An arginine set among acidic residues marked the binding site on the target, methylated-DNA--protein-cysteine methyltransferase from Acetobacteraceae. An 86-residue minibinder lay across this site with two helices.

Target sequence: MPQLSMHSPLAPLTVSAEDEQIVALDWGWGRDQEETPILLAARAWLDAYFDGELSLCDLPLAPYGTDEQLAAWKFIRTIPAGQQVHWQEAARQAGVTPESILSACTENPIPILIPCHRIDFTDCADYDPETYPGDEGARDRQFLQDLETLPASSR

Starting binder: DEELKEKYEEEFEHYIEREMKYLIEYFKEEFEEMEEEEEKSDEDGGSSSEKLEKFIKEIEDQIKSFFKAIERIKKHIDKRMEAKEQ

Predicted complex (target, then binder):
Amino acid sequence: MPQLSMHSPLAPLTVSAEDEQIVALDWGWGRDQEETPILLAARAWLDAYFDGELSLCDLPLAPYGTDEQLAAWKFIRTIPAGQQVHWQEAARQAGVTPESILSACTENPIPILIPCHRIDFTDCADYDPETYPGDEGARDRQFLQDLETLPASSR
Amino acid sequence: DEELKEKYEEEFEHYIEREMKYLIEYFKEEFEEMEEEEEKSDEDGGSSSEKLEKFIKEIEDQIKSFFKAIERIKKHIDKRMEAKEQ
């Protein structure tokens, strides 16, 4: 499976693709490196994001999941940087159960590009922020939220 | 103000240490791969010097990438600190 690694202010990251669609983003440096067009585009997008260009990601993503997780991810991809959507409202807008929003965020195979850190779980008793897919859980989720709330002139 | 500066210095050190951890793991994996290629080279009659040069080149590239990452971390942390001072 083609993959490409990059450094970021958060951590080293590895993006994996299949059939010119991104299927995974993982923390850490991968063993194999391949500069396919989609992987180069993903690296370029992530570089721009971490440098403060907070556009929506329109790269082709193909996450594996249940039908409800797929619907949840489709909605989550529409949330602009710097915004938060309450988890029950996200469920309503995505047309899925609140439990499916929770599972989509804790089992997100392509974090950052599918911006599950923009779902507000503050009043969700079943959400543990340490289940965020980054290696340091809540700390990684907070890093992304903080990055997105910096003034544009500071980014 | 002094507490704010110390907070961001600790954040900076944290992310540097995180990058160092991953760099060390990368070197361990590359060293193991080089040892496996040396075993194959003895069978094929290839050059140990050639494999060592590849290994050193990979290490040099990763060290360069690491320092580039450190600069990005510093830039990001400095911007966060400047935003809070206002």
């Amino acid at each position: 499976m083609p993959q490409l690694s990059m450094h970021s202010p958060l951590a080293p990251l590895t993006v994996s693709a299949e059939d010119e669609q991104i299927v995974a983003l993982d923390w850490g440096w991968g063993r194999d490196q391949e500069e396919t067009p989609i992987l180069l585009a993903a690296r370029a997008w992530l570089d721009a994001y971490f440098d403060g260009e907070l556009s929506l990601c329109d790269l082709p993503l193909a996450p594996y999941g249940t039908d409800e997780q797929l619907a949840a991810w489709k909605f989550i991809r529409t949330i602009p940087a710097g915004q938060q959507v309450h988890w029950q409202e996200a469920a309503r807008q995505a047309g899925v159960t609140p439990e499916s929003i929770l599972s989509a965020c804790t089992e997100n195979p392509i974090p950052i590009l599918i911006p599950c850190h923009r779902i507000d779980f503050t009043d969700c008793a079943d959400y543990d922020p340490e289940t965020y897919p980054g290696d340091e859980g809540a700390r990684d989720r907070q890093f992304l939220q903080d990055l997105e709330t910096l003034p544009a002139s500071s980014r | 103000d002094e507490e704010l500066k110390e907070k961001y210095e600790e954040e900076f050190e944290h992310y540097i240490e995180r990058e160092m951890k991953y760099l060390i793991e990368y070197f361990k994996e590359e060293f193991e791969e080089m040892e496996e290629e040396e075993e194959k080279s003895d069978e094929d009659g290839g050059s140990s010097s050639e494999k060592l040069e590849k290994f050193i080149k990979e290490i040099e590239d990763q060290i360069k990438s690491f320092f580039k990452a450190i600069e990005r971390i510093k830039k990001h942390i400095d911007k966060r600190m400047e935003a809070k001072e206002q």

All structures and binding outcomes were computed predictions rather than measurements. Each trial mutated the template, meaning the best binder so far, and mutations were carried forward only where stated.

## Trial 1: Glu19 and Phe66

Glutamate 19 to tyrosine was paired with phenylalanine 66 to tyrosine. The glutamate had hydrogen-bonded to target His7 and touched Pro12, while the phenylalanine had grazed His7. Predicted binding regressed from the template. Both tyrosines met target His7, and binder Tyr19 bonded to the target backbone at Ser8 and Ala11, so the contacts did not explain the decline.

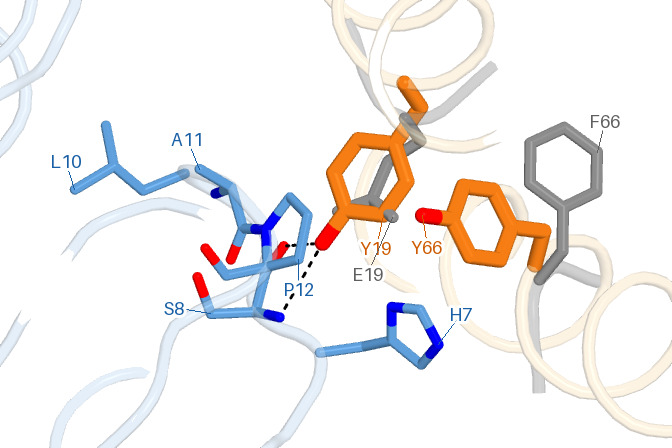
Glutamate 19 to tyrosine and phenylalanine 66 to tyrosine, old side chains gray and new orange, with target His7, Ala11 and Pro12 in blue. The close-ups each come from a single predicted structure, whose polar contacts are dashed; only those that persist from model to model count as bonds in the text.

## Trial 2: Arg18 and Glu33

Arginine 18 to lysine and glutamate 33 to arginine altered salt-bridging residues, the first paired with target Glu136 and Asp140, the second with Arg31. The computed outcome was a decline. The lysine kept those bridges, but the new arginine made no stable contact. Repulsion from target Arg31 was plausible, although neither mutation was isolated.

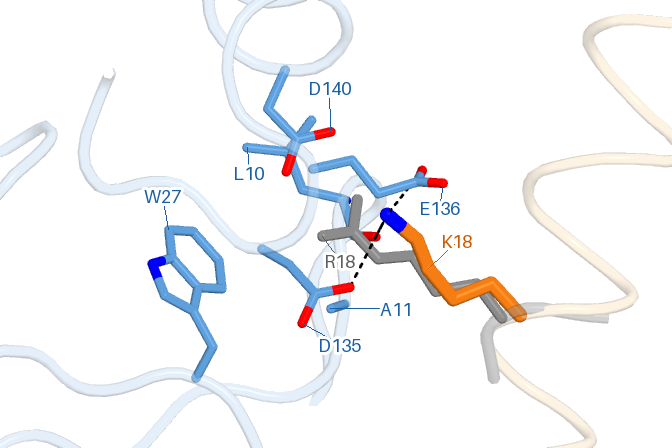
Arginine 18 to lysine, with target Asp135, Glu136 and Asp140.

## Trial 3: Glu11 and Tyr22

Glutamate 11 to tyrosine accompanied tyrosine 22 to methionine. The glutamate had paired with target Arg139, and the original tyrosine had rested against target Pro12, Trp27 and Gly28 while bonding to Asp135. Judged against the template, the modelled hold was far looser. The binder could not be placed reliably, perhaps because both sets of interactions were disturbed at once.

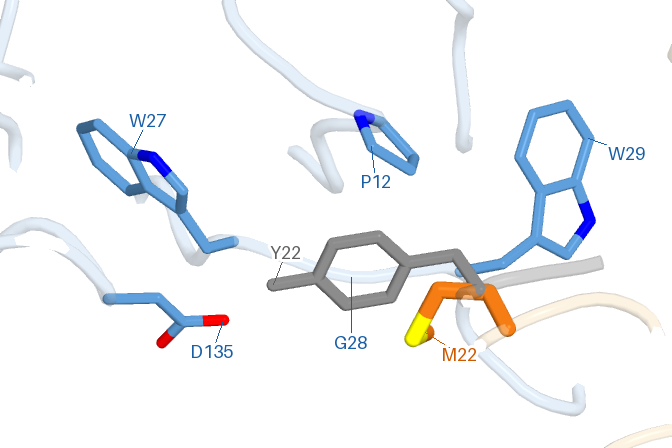
Tyrosine 22 to methionine, with target Pro12, Trp27 and Asp135.

## Trial 4: Gln62 and Ala69

Glutamine 62 to leucine and alanine 69 to proline replaced residues touching target Trp29 and His7, respectively. In the model, they left the binder far worse at binding. The leucine only brushed Trp29, the proline stayed against His7, and binder Tyr15 lost target Leu10 and Phe143. Proline may have distorted the second helix, but it was not tested alone.

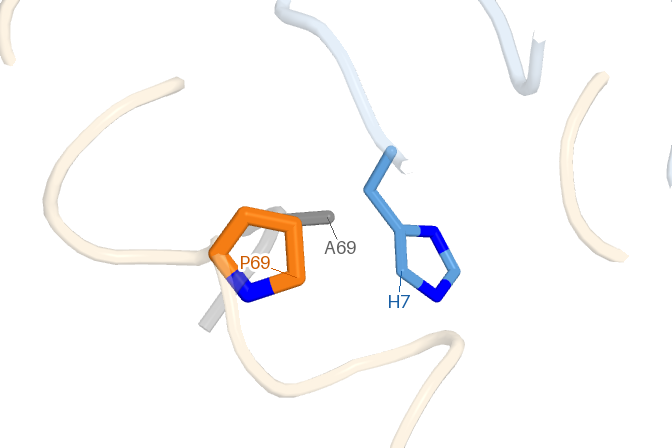
Alanine 69 to proline, with target His7.

## Trial 5: Arg72

Arginine 72 to serine replaced a residue that formed salt bridges with target Asp47 and Asp51 and bonded to the His7 backbone. When it was introduced, predicted binding was essentially unchanged. The serine scarcely reached target Ser8 and Pro9, suggesting that the bridges added little net benefit in this template.

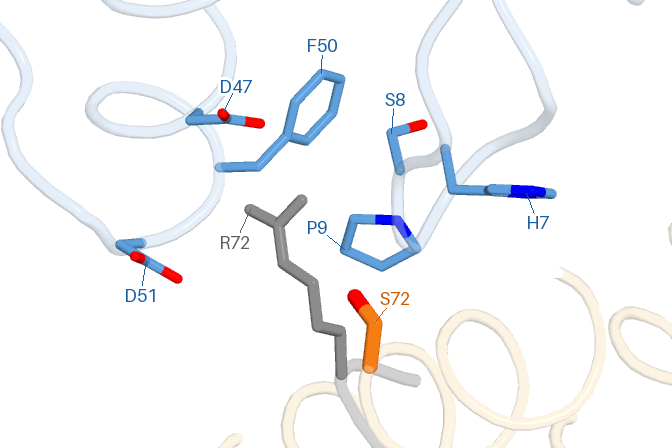
Arginine 72 to serine, with target His7, Asp47 and Asp51.

## Trial 6: Ser65 and Ala83

Serine 65 to alanine was combined with alanine 83 to glutamate. The serine had touched target His7, and the original alanine had skimmed target Leu150, Pro151 and Ser154. The pair seemed to hurt predicted binding. The new residues met target His7 and Pro151, respectively, while binder His76 lost target Pro9. No clear cause emerged.

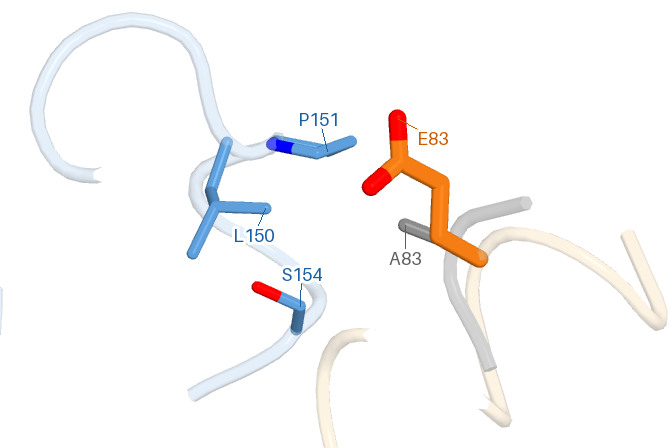
Alanine 83 to glutamate, with target Leu150, Pro151 and Ser154.

## Trial 7: Glu58

Glutamate 58 to asparagine changed a second-helix residue with no stable target contact. Predicted binding improved on the template, and the mutation was carried forward. The asparagine made no stable contact either, though binder His14 and Tyr15 gained packing against target Glu136 and Arg139, respectively, and some other contacts lapsed. The effect was presumably indirect, perhaps from reducing negative charge opposite an acidic site.

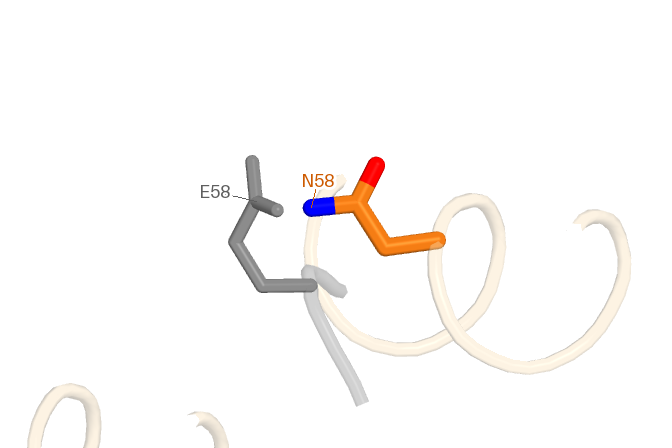
Glutamate 58 to asparagine, with no target residue near enough to draw.

## Trial 8: Glu19

Glutamate 19 to serine shortened a first-helix residue that now bonded to the backbone of target Ala11. The computed outcome was a large decline. The serine only grazed target Pro12 and was probably too short to preserve the bond.

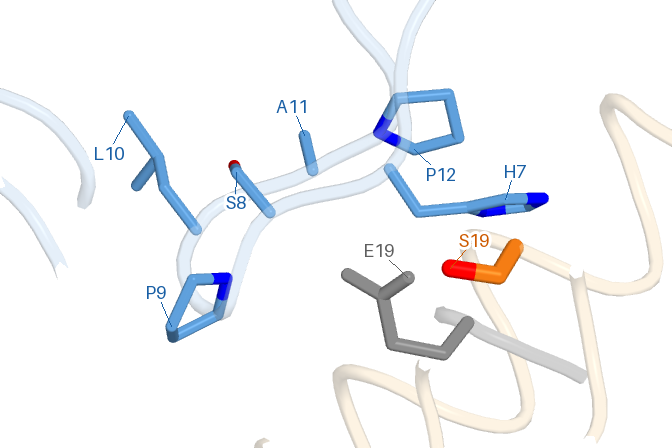
Glutamate 19 to serine, with target Ala11 and Pro12.

## Trial 9: His76 and Lys79

Histidine 76 to tyrosine and lysine 79 to arginine lay late in the second helix. The histidine had touched target Phe143 and Asp146, and the lysine the target's tail from Leu150 to Ser153. The modelled hold was firmer than the template's, and both mutations were carried forward. The tyrosine kept the packing and added a hydrogen bond to Asp146, while the arginine bonded to the target backbone at Leu147, Leu150 and Pro151. These bonds likely helped, though the contributions could not be separated.

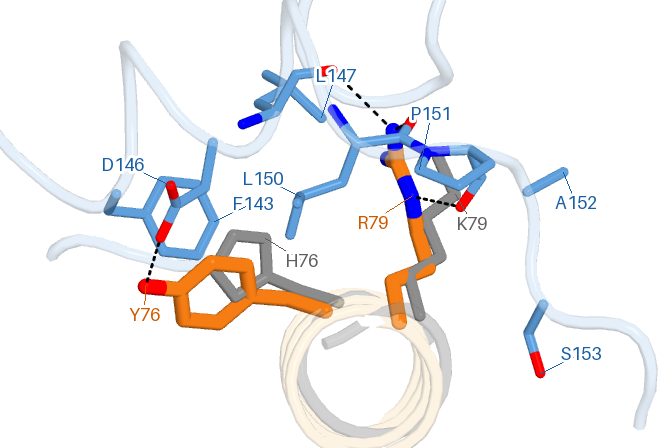
Histidine 76 to tyrosine and lysine 79 to arginine, with target Phe143, Asp146 and Leu150.

## Trial 10: Arg72

Arginine 72 to serine was tried on the new template, where the arginine lay against target Pro9 and Phe50 besides bridging Asp47 and Asp51. In the model, it left the binder worse at binding. The serine again made only glancing contact, the binder shifted, and some first-helix packing was lost. Unlike in trial 5, the arginine apparently steadied the wider interface.

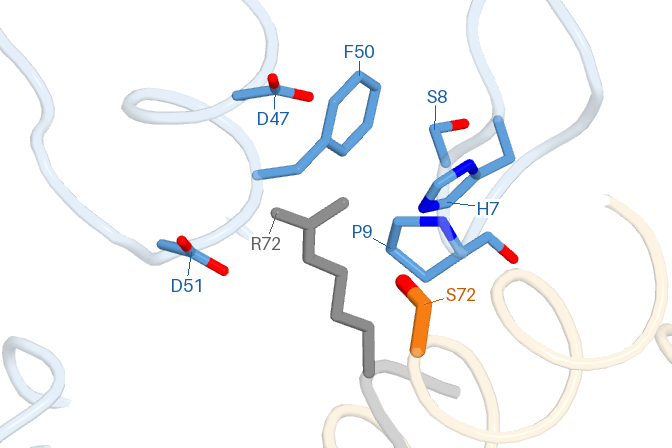
Arginine 72 to serine, with target Pro9, Asp47, Phe50 and Asp51.

## Trial 11: Phe67 and Arg72

Phenylalanine 67 to leucine, at a position without stable target contact, joined arginine 72 to serine, which replaced the partner of target Asp47 and Asp51. With both introduced, predicted binding weakened. The leucine stayed off the target, and the serine only brushed it. Given trial 10, losing the arginine was probably explanation enough.

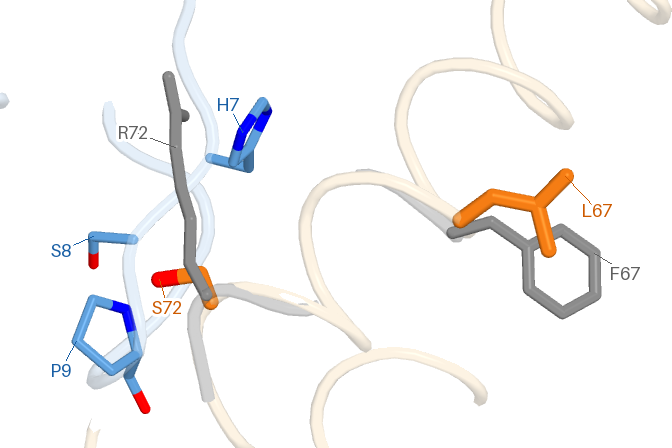
Arginine 72 to serine and phenylalanine 67 to leucine, with the old binder overlaid on the new pose near target His7, Ser8 and Pro9.

## Trial 12: Glu19 and Ile73

Glutamate 19 to threonine and isoleucine 73 to methionine replaced the partners of target Ala11 and Pro9, respectively. The pair seemed to hurt predicted binding severely. The threonine met target Pro12 and the methionine kept Pro9, but the binder moved and its Glu11 lost target Arg139. As in trial 8, losing the glutamate may have mattered, though the methionine could have contributed.

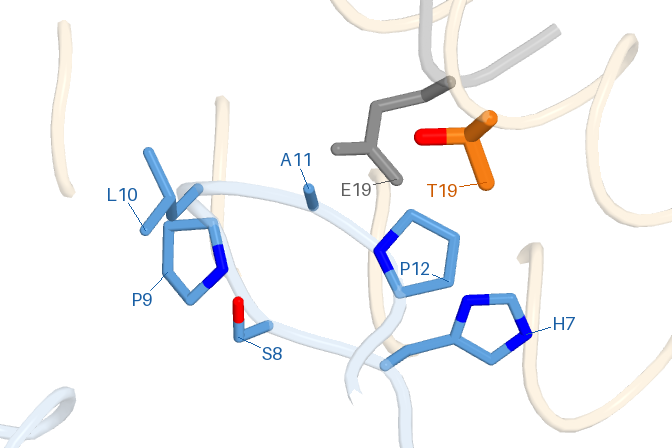
Glutamate 19 to threonine, with target Ala11 and Pro12.

## Trial 13: Tyr15 and Tyr26

Tyrosine 15 to tryptophan changed a ring lying against target Arg139 and Phe143, and tyrosine 26 to phenylalanine one against Trp29. Predicted binding fell below the template's. Both rings kept their partners and the tryptophan added target Leu10, but binder Arg18 lost its salt bridge to target Glu136. The larger ring possibly crowded that arginine, although neither mutation was tested alone.

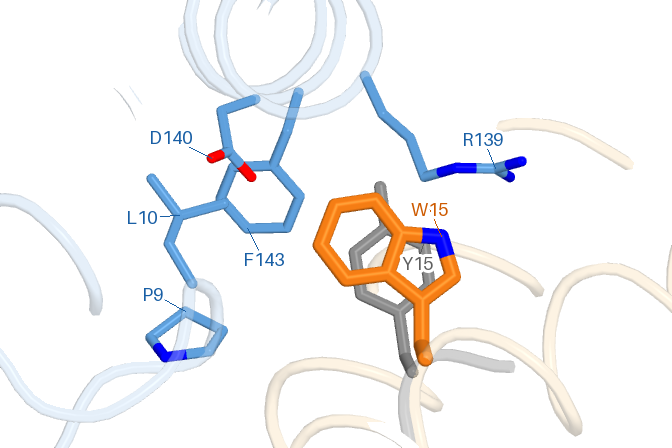
Tyrosine 15 to tryptophan, with target Leu10, Arg139 and Phe143.

## Trial 14: Leu23

Leucine 23 to isoleucine altered a first-helix residue lacking stable target contact. The computed outcome was a decline. The isoleucine reached target His7, while binder Gln62 lost its packing there. That exchange, or isoleucine's lower helix propensity, may have been responsible.

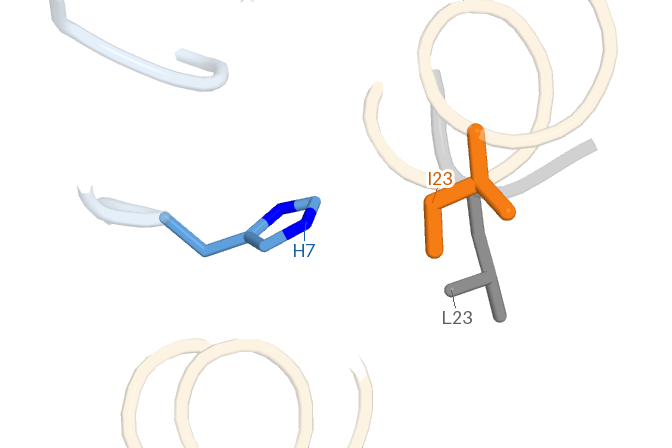
Leucine 23 to isoleucine, with target His7.

## Trial 15: His14 and Tyr76

Histidine 14 to glutamate came with tyrosine 76 to phenylalanine. The histidine had hydrogen-bonded to target Glu136 and Arg139, and the tyrosine to Asp146. Against the template, the modelled hold was far looser. The glutamate made no stable contact, possibly repelled by target Glu136, and the phenylalanine kept its packing without the hydrogen bond. Either loss could have contributed.

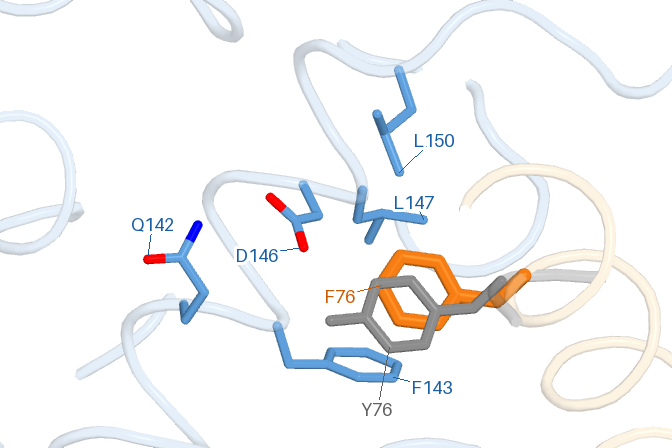
Tyrosine 76 to phenylalanine, with target Phe143, Asp146 and Leu147.

## Final design

The best design came from trial 9 and combined glutamate 58 to asparagine, histidine 76 to tyrosine and lysine 79 to arginine. It was predicted to bind far better than the start, with a confidently modelled interface.

Final binder: DEELKEKYEEEFEHYIEREMKYLIEYFKEEFEEMEEEEEKSDEDGGSSSEKLEKFIKNIEDQIKSFFKAIERIKKYIDRRMEAKEQ

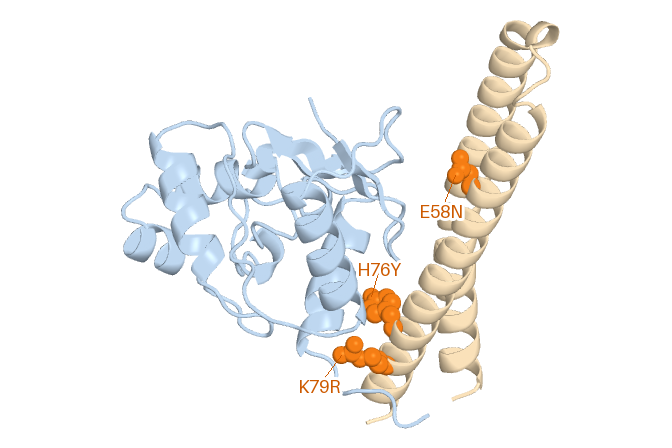
The final complex, with the target pale blue, the binder pale orange and the mutated side chains as orange spheres.

## What the predictions favored

On the binder's first helix, the predictions favored Glu11, His14 and Arg18 as partners for the charged patch around target Glu136 and Arg139. They also favored tyrosines at binder positions 15 and 22, against target Phe143 and Pro12, and glutamate at 19, reaching the target backbone at Ala11.

On the second helix, they favored neutral asparagine at 58 and, in the improved template, arginine at 72 facing target Asp47 and Asp51. A hydrogen-bonding ring at 76 together with arginine at 79 suited target Asp146 and the backbone beyond it.

The predictions disfavored shortening binder residue 19 and placing isoleucine at 23. On the weaker evidence of paired mutations, they also argued against proline within the second helix, an acid at 14, and larger rings at 15 or 19. Added contacts alone did not reliably improve predicted binding.